# Editing a minibinder against a TNase-like protein

The target was a TNase-like domain-containing protein from Pollutimonas.

Target sequence: MDGTVSGGRRVSASCVTDGPAGYVKVTRLLFCLILASTSGSAAGQICTISSVLDGDSLRVHCSQQEEMTQVRLAQIDAPELRQEHGKASRSFLRFICPVGMKVRIESRGQGQHKHTLGTVICNEINANIAMVMAGHAWAYSRYSPATKMHKLQDKARANHTGLWRRPDPVAPWEFRKMGR

Starting minibinder: EEEEEEKEDDRLEQELFRVFRVIDRVAPFFDPFQQEDDDDDDDDGDGKDDKDIEEVDEEDDSDPSPGPEERRQRFKEYREEFLKQLRRFLQKLD

A model of the two together, with the target as the first chain:
Amino acid sequence: MDGTVSGGRRVSASCVTDGPAGYVKVTRLLFCLILASTSGSAAGQICTISSVLDGDSLRVHCSQQEEMTQVRLAQIDAPELRQEHGKASRSFLRFICPVGMKVRIESRGQGQHKHTLGTVICNEINANIAMVMAGHAWAYSRYSPATKMHKLQDKARANHTGLWRRPDPVAPWEFRKMGR
Amino acid sequence: EEEEEEKEDDRLEQELFRVFRVIDRVAPFFDPFQQEDDDDDDDDGDGKDDKDIEEVDEEDDSDPSPGPEERRQRFKEYREEFLKQLRRFLQKLD
Repeated sequence: MDGTVSGGRRVSASCVTDGPAGYVKVTRLLFCLILASTSGSAAGQICTISSVLDGDSLRVHCSQQEEMTQVRLAQIDAPELRQEHGKASRSFLRFICPVGMKVRIESRGQGQHKHTLGTVICNEINANIAMVMAGHAWAYSRYSPATKMHKLQDKARANHTGLWRRPDPVAPWEFRKMGR
Repeated sequence: EEEEEEKEDDRLEQELFRVFRVIDRVAPFFDPFQQEDDDDDDDDGDGKDDKDIEEVDEEDDSDPSPGPEERRQRFKEYREEFLKQLRRFLQKLD
């Protein structure tokens, strides 16, 4: 349960207030109605990356929201930051999704406490897939594109890419059991 | 032909894996925004990180001693080009 490791940087100080006090509530109601009309494909929410916490977690600030949200990349599991390759995994995610970039998040579920599980699209790149393809995260799910992610994991492993440079890397879920 | 398209996809995939291996080795040097992990945030003397390099004057001009802002610009351009190719490949996976 180490979700607090990167919490040293609180940027929320600036989002605490502001807003013209009375207007916001009414205006938000009107905007919600507009968003309901998009029937295109999987519409996502546009957010700006505030920080990259590790190889499968981001902190973002989404439009229309005062608070930051932590997003976990669905269907993958990246090495823990303390784990071997964990810093490199975070660096690659930051490389494709740098701080300040607007990204699209396709939520697959929201936890309570400002956590979102989803697919993160950085400049039209599916970061969840890219992390596995580049050898910076393990495929973890059987959902779409579960078969493609496992194939990409196998290719990254065969090419000794990223974390697969070692012959027997420890999976993050095993690492968590060992060092709880 | 279908066979030629399959060979082209294999070639693109191989090129991407080559680039992934290179990024893994050079990303720490190219990411000037990587602040938080290092506790040696500081000092320095950043132009001095490569102070060994800075002293060699007769090197190739292909190795300019770029300042911090020029390194950021090169990193940004490299990233854009790489991400463009990665985007094309990922779209073919769909």

The site was largely helical, with a hydrophobic surface that included target Phe92, Phe95, Ile125 and Met133, alongside polar residues such as Ser91 and Lys155. The binder's first and third helices lay against it. All structures and binding effects described here were computed, not measured. Each design was built from, and compared with, the best so far, called the incumbent.

## Design 1: R79G, L83I

In binder helix 3, Arg79 rested on target Phe95 and Pro98, and Leu83 on target Ile96 and Ile125. The R79G and L83I substitutions were predicted to reduce affinity sharply and were dropped. No reliable binding pose emerged. Glycine removes the side chain, and both replacements suit helices less well, so either could have contributed.

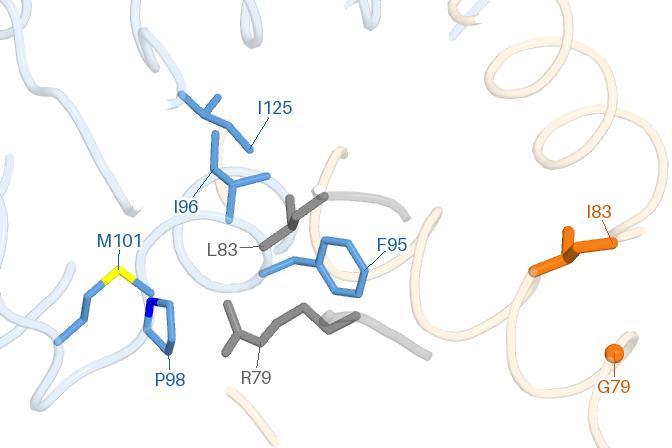
L83I and R79G on the incumbent's pose, with old side chains gray, new ones orange, and target residues, including Phe95, Ile96 and Pro98, blue. Only one of the repeated predictions is pictured each time, with dashes for its possible hydrogen bonds; the text follows the consensus of the predictions, so the two can differ.

## Design 2: R25Q, R79W, R87Y

Three binder arginines changed: Arg25, near the like-charged target Arg165; Arg79, on target Phe95 and Pro98; and Arg87, which touched target Glu124 and Ile125 and hydrogen-bonded to Asn123's backbone. In the model, these edits seemed highly unfavorable to binding, so the incumbent stayed. The variant's placement was uncertain, but disturbing helix 3's contacts may have outweighed any relief from repulsion.

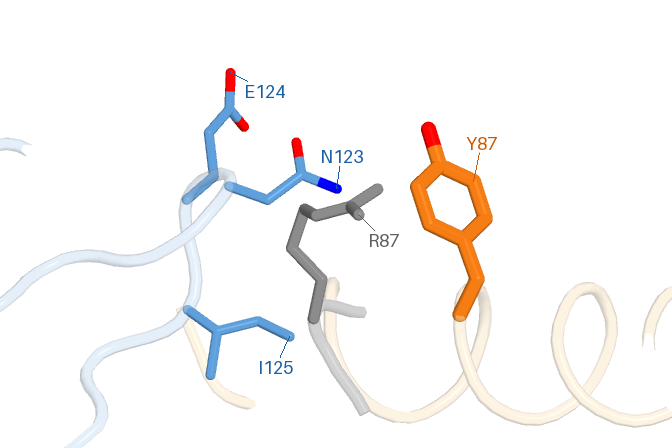
R87Y on the incumbent's pose, beside target Asn123, Glu124 and Ile125.

## Design 3: E13Q, D24Q

In binder helix 1, Glu13 formed a salt bridge with target Lys155, while Asp24 grazed target residues including His136 and Arg165. The verdict on E13Q with D24Q was weaker predicted binding, and neither was kept. No dependable pose resulted. Neutral glutamine cannot form a salt bridge, which was one plausible cost.

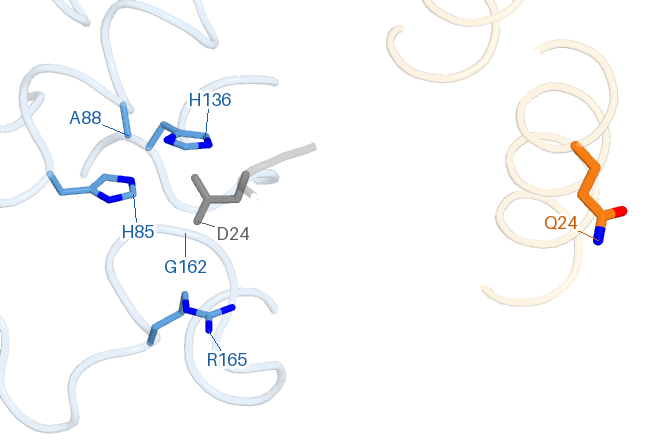
D24Q on the incumbent's pose, near target His85, His136 and Arg165.

## Design 4: D24A, Q34R, L83I

Binder Asp24 skimmed the area around target His136, Gln34 hydrogen-bonded to target Ser91, and Leu83 met target Ile96 and Ile125. In terms of predicted binding, replacing all three made the binder inferior to the incumbent. With the pose unresolved, contacts could not explain the loss.

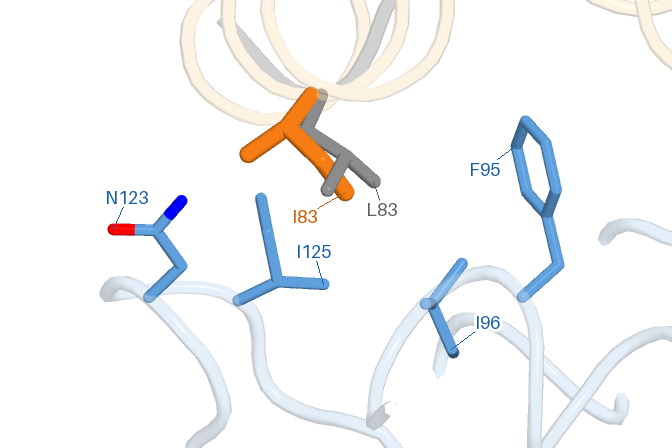
L83I among target Phe95, Ile96, Asn123 and Ile125.

## Design 5: E36P, R79K

Binder loop residue Glu36 brushed target Arg90, and Arg79 lay against target Phe95 and Pro98. Modeling suggested that, upon E36P and R79K, the binder roughly retained its affinity, leaving the incumbent in place. Pro36 made no lasting contact. Lys79 touched target Phe95 and hydrogen-bonded to its backbone, while binder Asp42 gained a salt bridge with target Lys87. These gains perhaps only offset the lost contact with target Pro98.

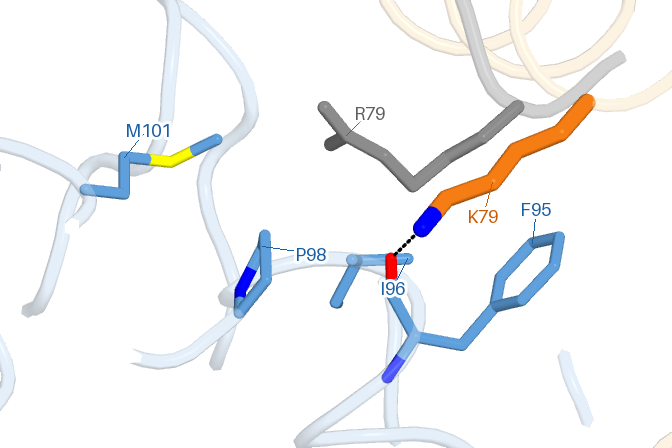
R79K beside target Phe95, Ile96 and Pro98.

## Design 6: F20L, R79Y, L83I

Binder Phe20, in helix 1, nestled among target Phe92, Met133, Ala134 and Thr161, while Arg79 and Leu83 covered target Phe95, Pro98, Ile96 and Ile125. The three substitutions reduced predicted affinity and were discarded. The model settled on no clear pose. The smaller leucine may have underfilled Phe20's niche, though its effect was not isolated.

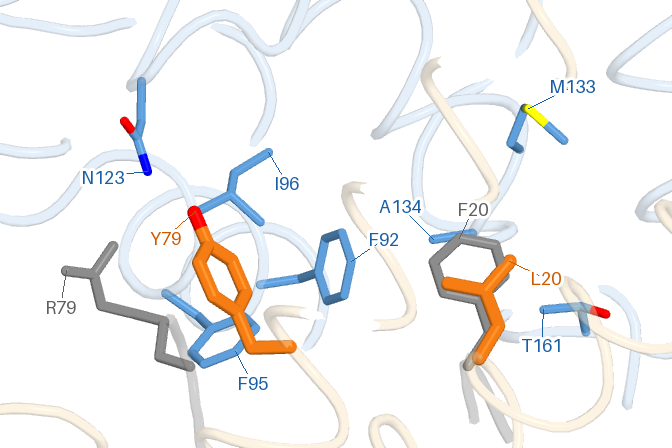
F20L and R79Y with target Phe92, Phe95 and Met133.

## Design 7: D31E, R79H

Binder Asp31, in helix 1, scarcely reached target Arg94, and Arg79 sat on target Phe95 and Pro98. It seemed that D31E and R79H together were favorable to predicted binding, and this design became the incumbent.

Glu31 touched and hydrogen-bonded to target Ser91. His79 kept both of arginine's contacts and hydrogen-bonded to target Phe95's backbone. The pose shifted: binder Asp24 gained a hydrogen bond to target His136, Val26 met target Phe95, and Arg25 left target Arg165, although Phe17 and Phe20 lost some packing. Glutamate's longer reach and histidine's compact ring may jointly have seated the helices better.

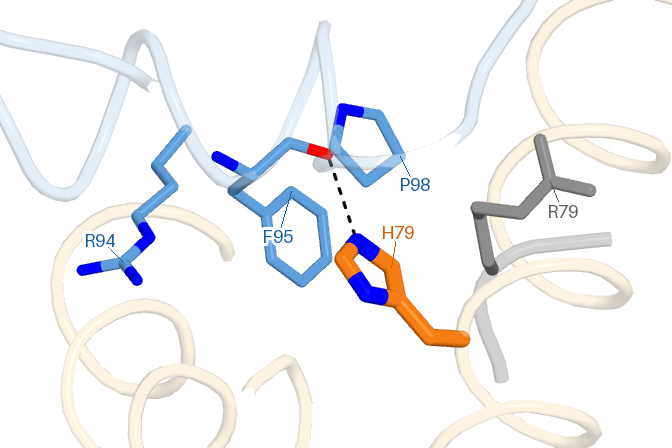
R79H, with the old binder laid onto the new pose, near target Arg94, Phe95 and Pro98.

## Design 8: D9E, E15N, D41H

Binder Asp9 and Glu15, in helix 1, had no stable target contacts, and loop residue Asp41 grazed target Arg90. For this variant, the prediction came down to about the same binding, so the incumbent remained. The pose shifted, but Glu9 only brushed target Val26, Thr27 and Arg28, while Asn15 and His41 found no steady partner. These positions were probably peripheral.

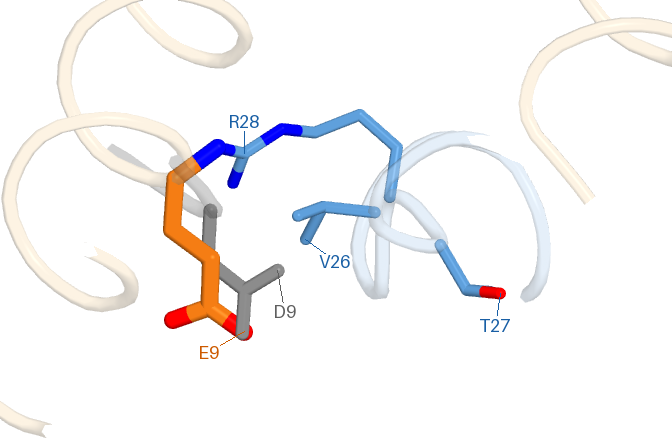
D9E near target Val26, Thr27 and Arg28.

## Design 9: F17W, D24T

In binder helix 1, Phe17 pressed against target Lys155, Ala156, Asn159 and Thr161, and Asp24 hydrogen-bonded to target His136. For binding the target, F17W and D24T were predicted to leave the binder far inferior to the incumbent. No trustworthy pose emerged. Tryptophan may have been too bulky, or threonine unable to preserve the hydrogen bond.

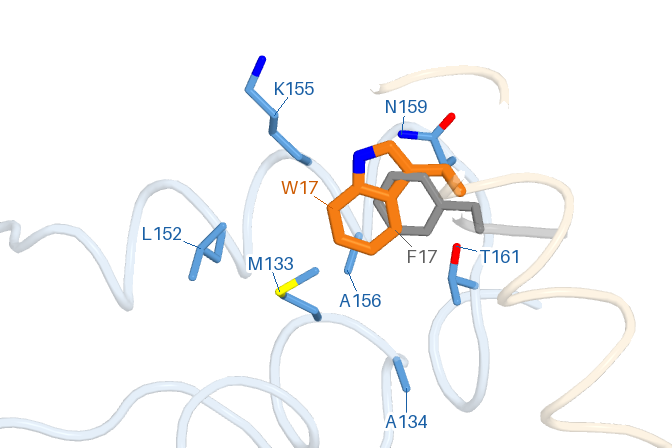
F17W among target Met133, Lys155, Ala156 and Asn159.

## Design 10: E8D, D37L

Binder Glu8, in helix 1, lacked a steady partner, while loop residue Asp37 leaned on target Val99. Modeling suggested that, upon E8D and D37L, the binder gained affinity, and both edits were carried forward. Asp8 remained unengaged, Leu37 only grazed target Val99, and binder Gln34 lost a hydrogen bond to target Arg94's backbone. The contacts did not explain the gain.

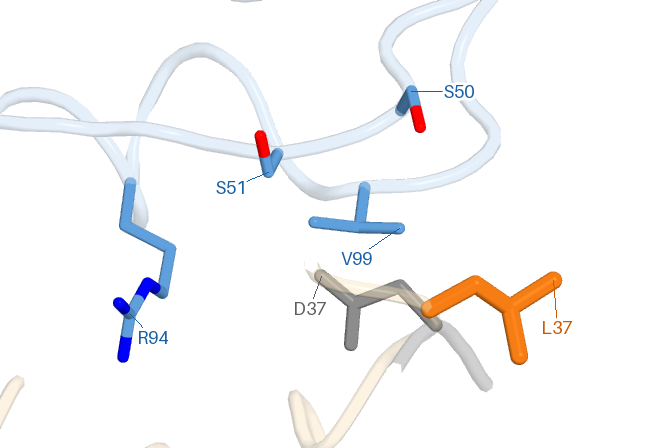
D37L near target Ser51, Arg94 and Val99.

## Design 11: E31A, E36Q, L83F

Binder Glu31 now hydrogen-bonded to target Ser91 and formed a salt bridge with target Arg94. Binder Glu36 had no steady contact, and Leu83 touched target Phe95 and Pro98. The three substitutions greatly reduced computed affinity and were dropped. The pose was uncertain; alanine's lack of polar groups or crowding by phenylalanine could have been responsible.

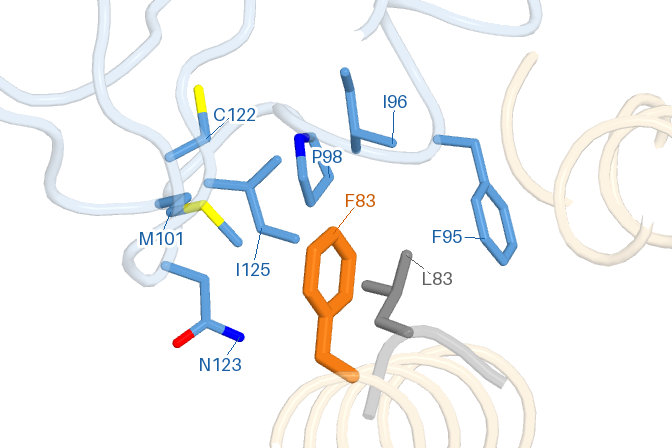
L83F among target Phe95, Ile96, Pro98 and Ile125.

## Design 12: F75H, H79Y

In binder helix 3, Phe75 no longer held a steady contact, while His79 touched target Phe95 and Pro98 and kept its backbone hydrogen bond. Placed in the incumbent, F75H and H79Y seemed strongly unfavorable to modeled binding, and neither was retained. No convincing pose appeared. Tyrosine perhaps fitted poorly, consistent with the earlier losses involving large aromatics at binder position 79.

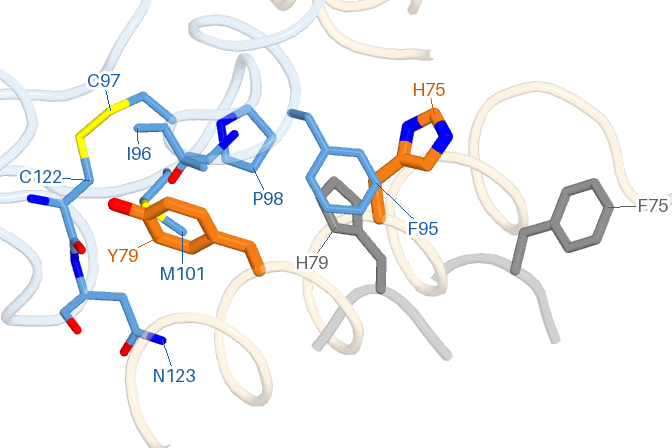
H79Y and F75H on the incumbent's pose, near target Phe95, Ile96 and Pro98.

## Design 13: F17Y, L37N, H79V

Binder Phe17 contacted target Lys155, Ala156, Asn159 and Thr161, Leu37 skimmed target Val99, and His79 engaged target Phe95 and Pro98. The upshot for this variant was much weaker predicted binding, so the incumbent stood. It could not be placed reliably. Valine cannot supply histidine's side-chain hydrogen bond, and tyrosine's hydroxyl may have been hard to accommodate.

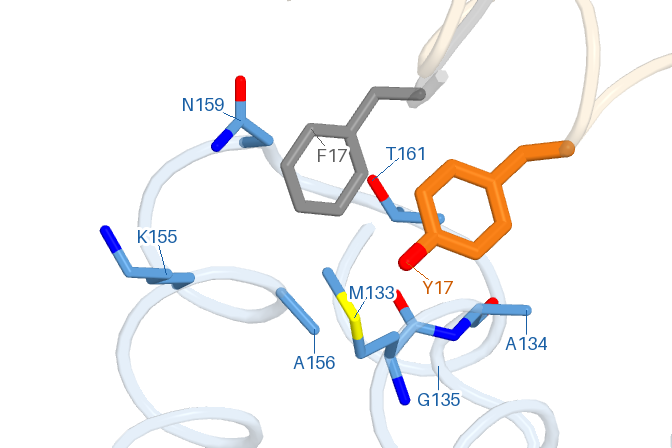
F17Y on the incumbent's pose, among target Lys155, Ala156, Asn159 and Thr161.

## Design 14: I23V, D50P, F82L

Binder Ile23, in helix 1, touched target Phe92 and Phe95, and Phe82, in helix 3, also met target Phe95. Binder Asp50, in helix 2, had no stable contact. In terms of expected binding, the three edits made the design superior to the incumbent, which it replaced.

Val23 and Leu82 kept those partners, and Pro50 stayed unengaged. As the pose shifted, binder Glu13 reached target Met133, Phe20 regained target Thr161, and Asp94 formed a salt bridge with target Lys148. Other contacts disappeared, including binder Leu86's with target Ile125. Slightly smaller hydrophobic side chains may have let the helices settle better, although proline could also have contributed.

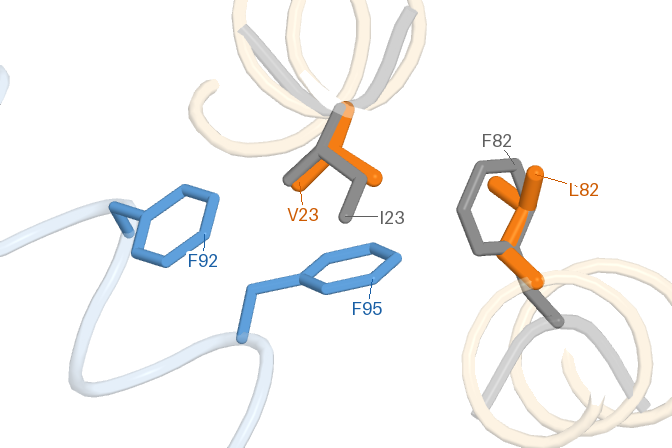
I23V and F82L beside target Phe92 and Phe95.

## Design 15: V23A, L93M

Binder Val23 rested on target Phe92 and Phe95, and Leu93, in helix 3, on target Met133. Modeling suggested that, upon V23A and L93M, the binder lost affinity, so neither edit was kept. Both new residues retained those partners, but binder Glu13 lost target Met133 and Phe20 lost target Thr161. Alanine may have been too small where valine sufficed, or flexible methionine may have packed less firmly.

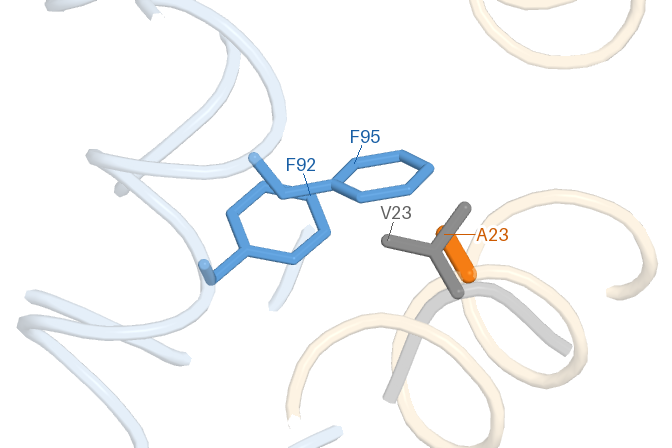
V23A beside target Phe92 and Phe95.

## What this target wants from a binder

Design 14 was best overall, carrying E8D, I23V, D31E, D37L, D50P, R79H and F82L. Its predicted binding was far better than the starting design's, and its interface was modeled with confidence.

Final sequence: EEEEEEKDDDRLEQELFRVFRVVDRVAPFFEPFQQELDDDDDDDGDGKDPKDIEEVDEEDDSDPSPGPEERRQRFKEYHEELLKQLRRFLQKLD

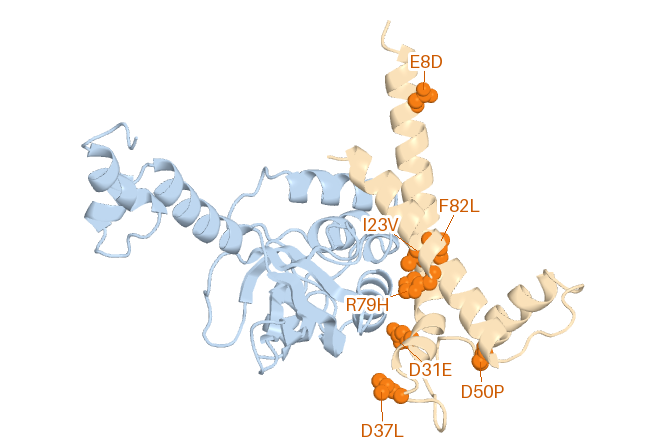
The final complex, with the target pale blue, the binder pale orange, and side chains that differ from the start as orange spheres.

The predictions favored a closely fitted hydrophobic core: phenylalanines at binder positions 17 and 20 around target Met133, and medium-sized aliphatic residues at 23, 82 and 83 around target Phe95. They also favored polar partners around that core, with binder Glu13 at target Lys155, Asp24 at target His136, Glu31 at target Ser91 and Arg94, and His79 at target Phe95's backbone.

Predicted binding fell in designs that neutralized those acids, enlarged binder Phe17, shrank Phe20 or Val23, replaced Leu83 with isoleucine or phenylalanine, or put glycine, valine or a large aromatic at position 79. Because every design combined edits, these preferences for individual positions remained inferences.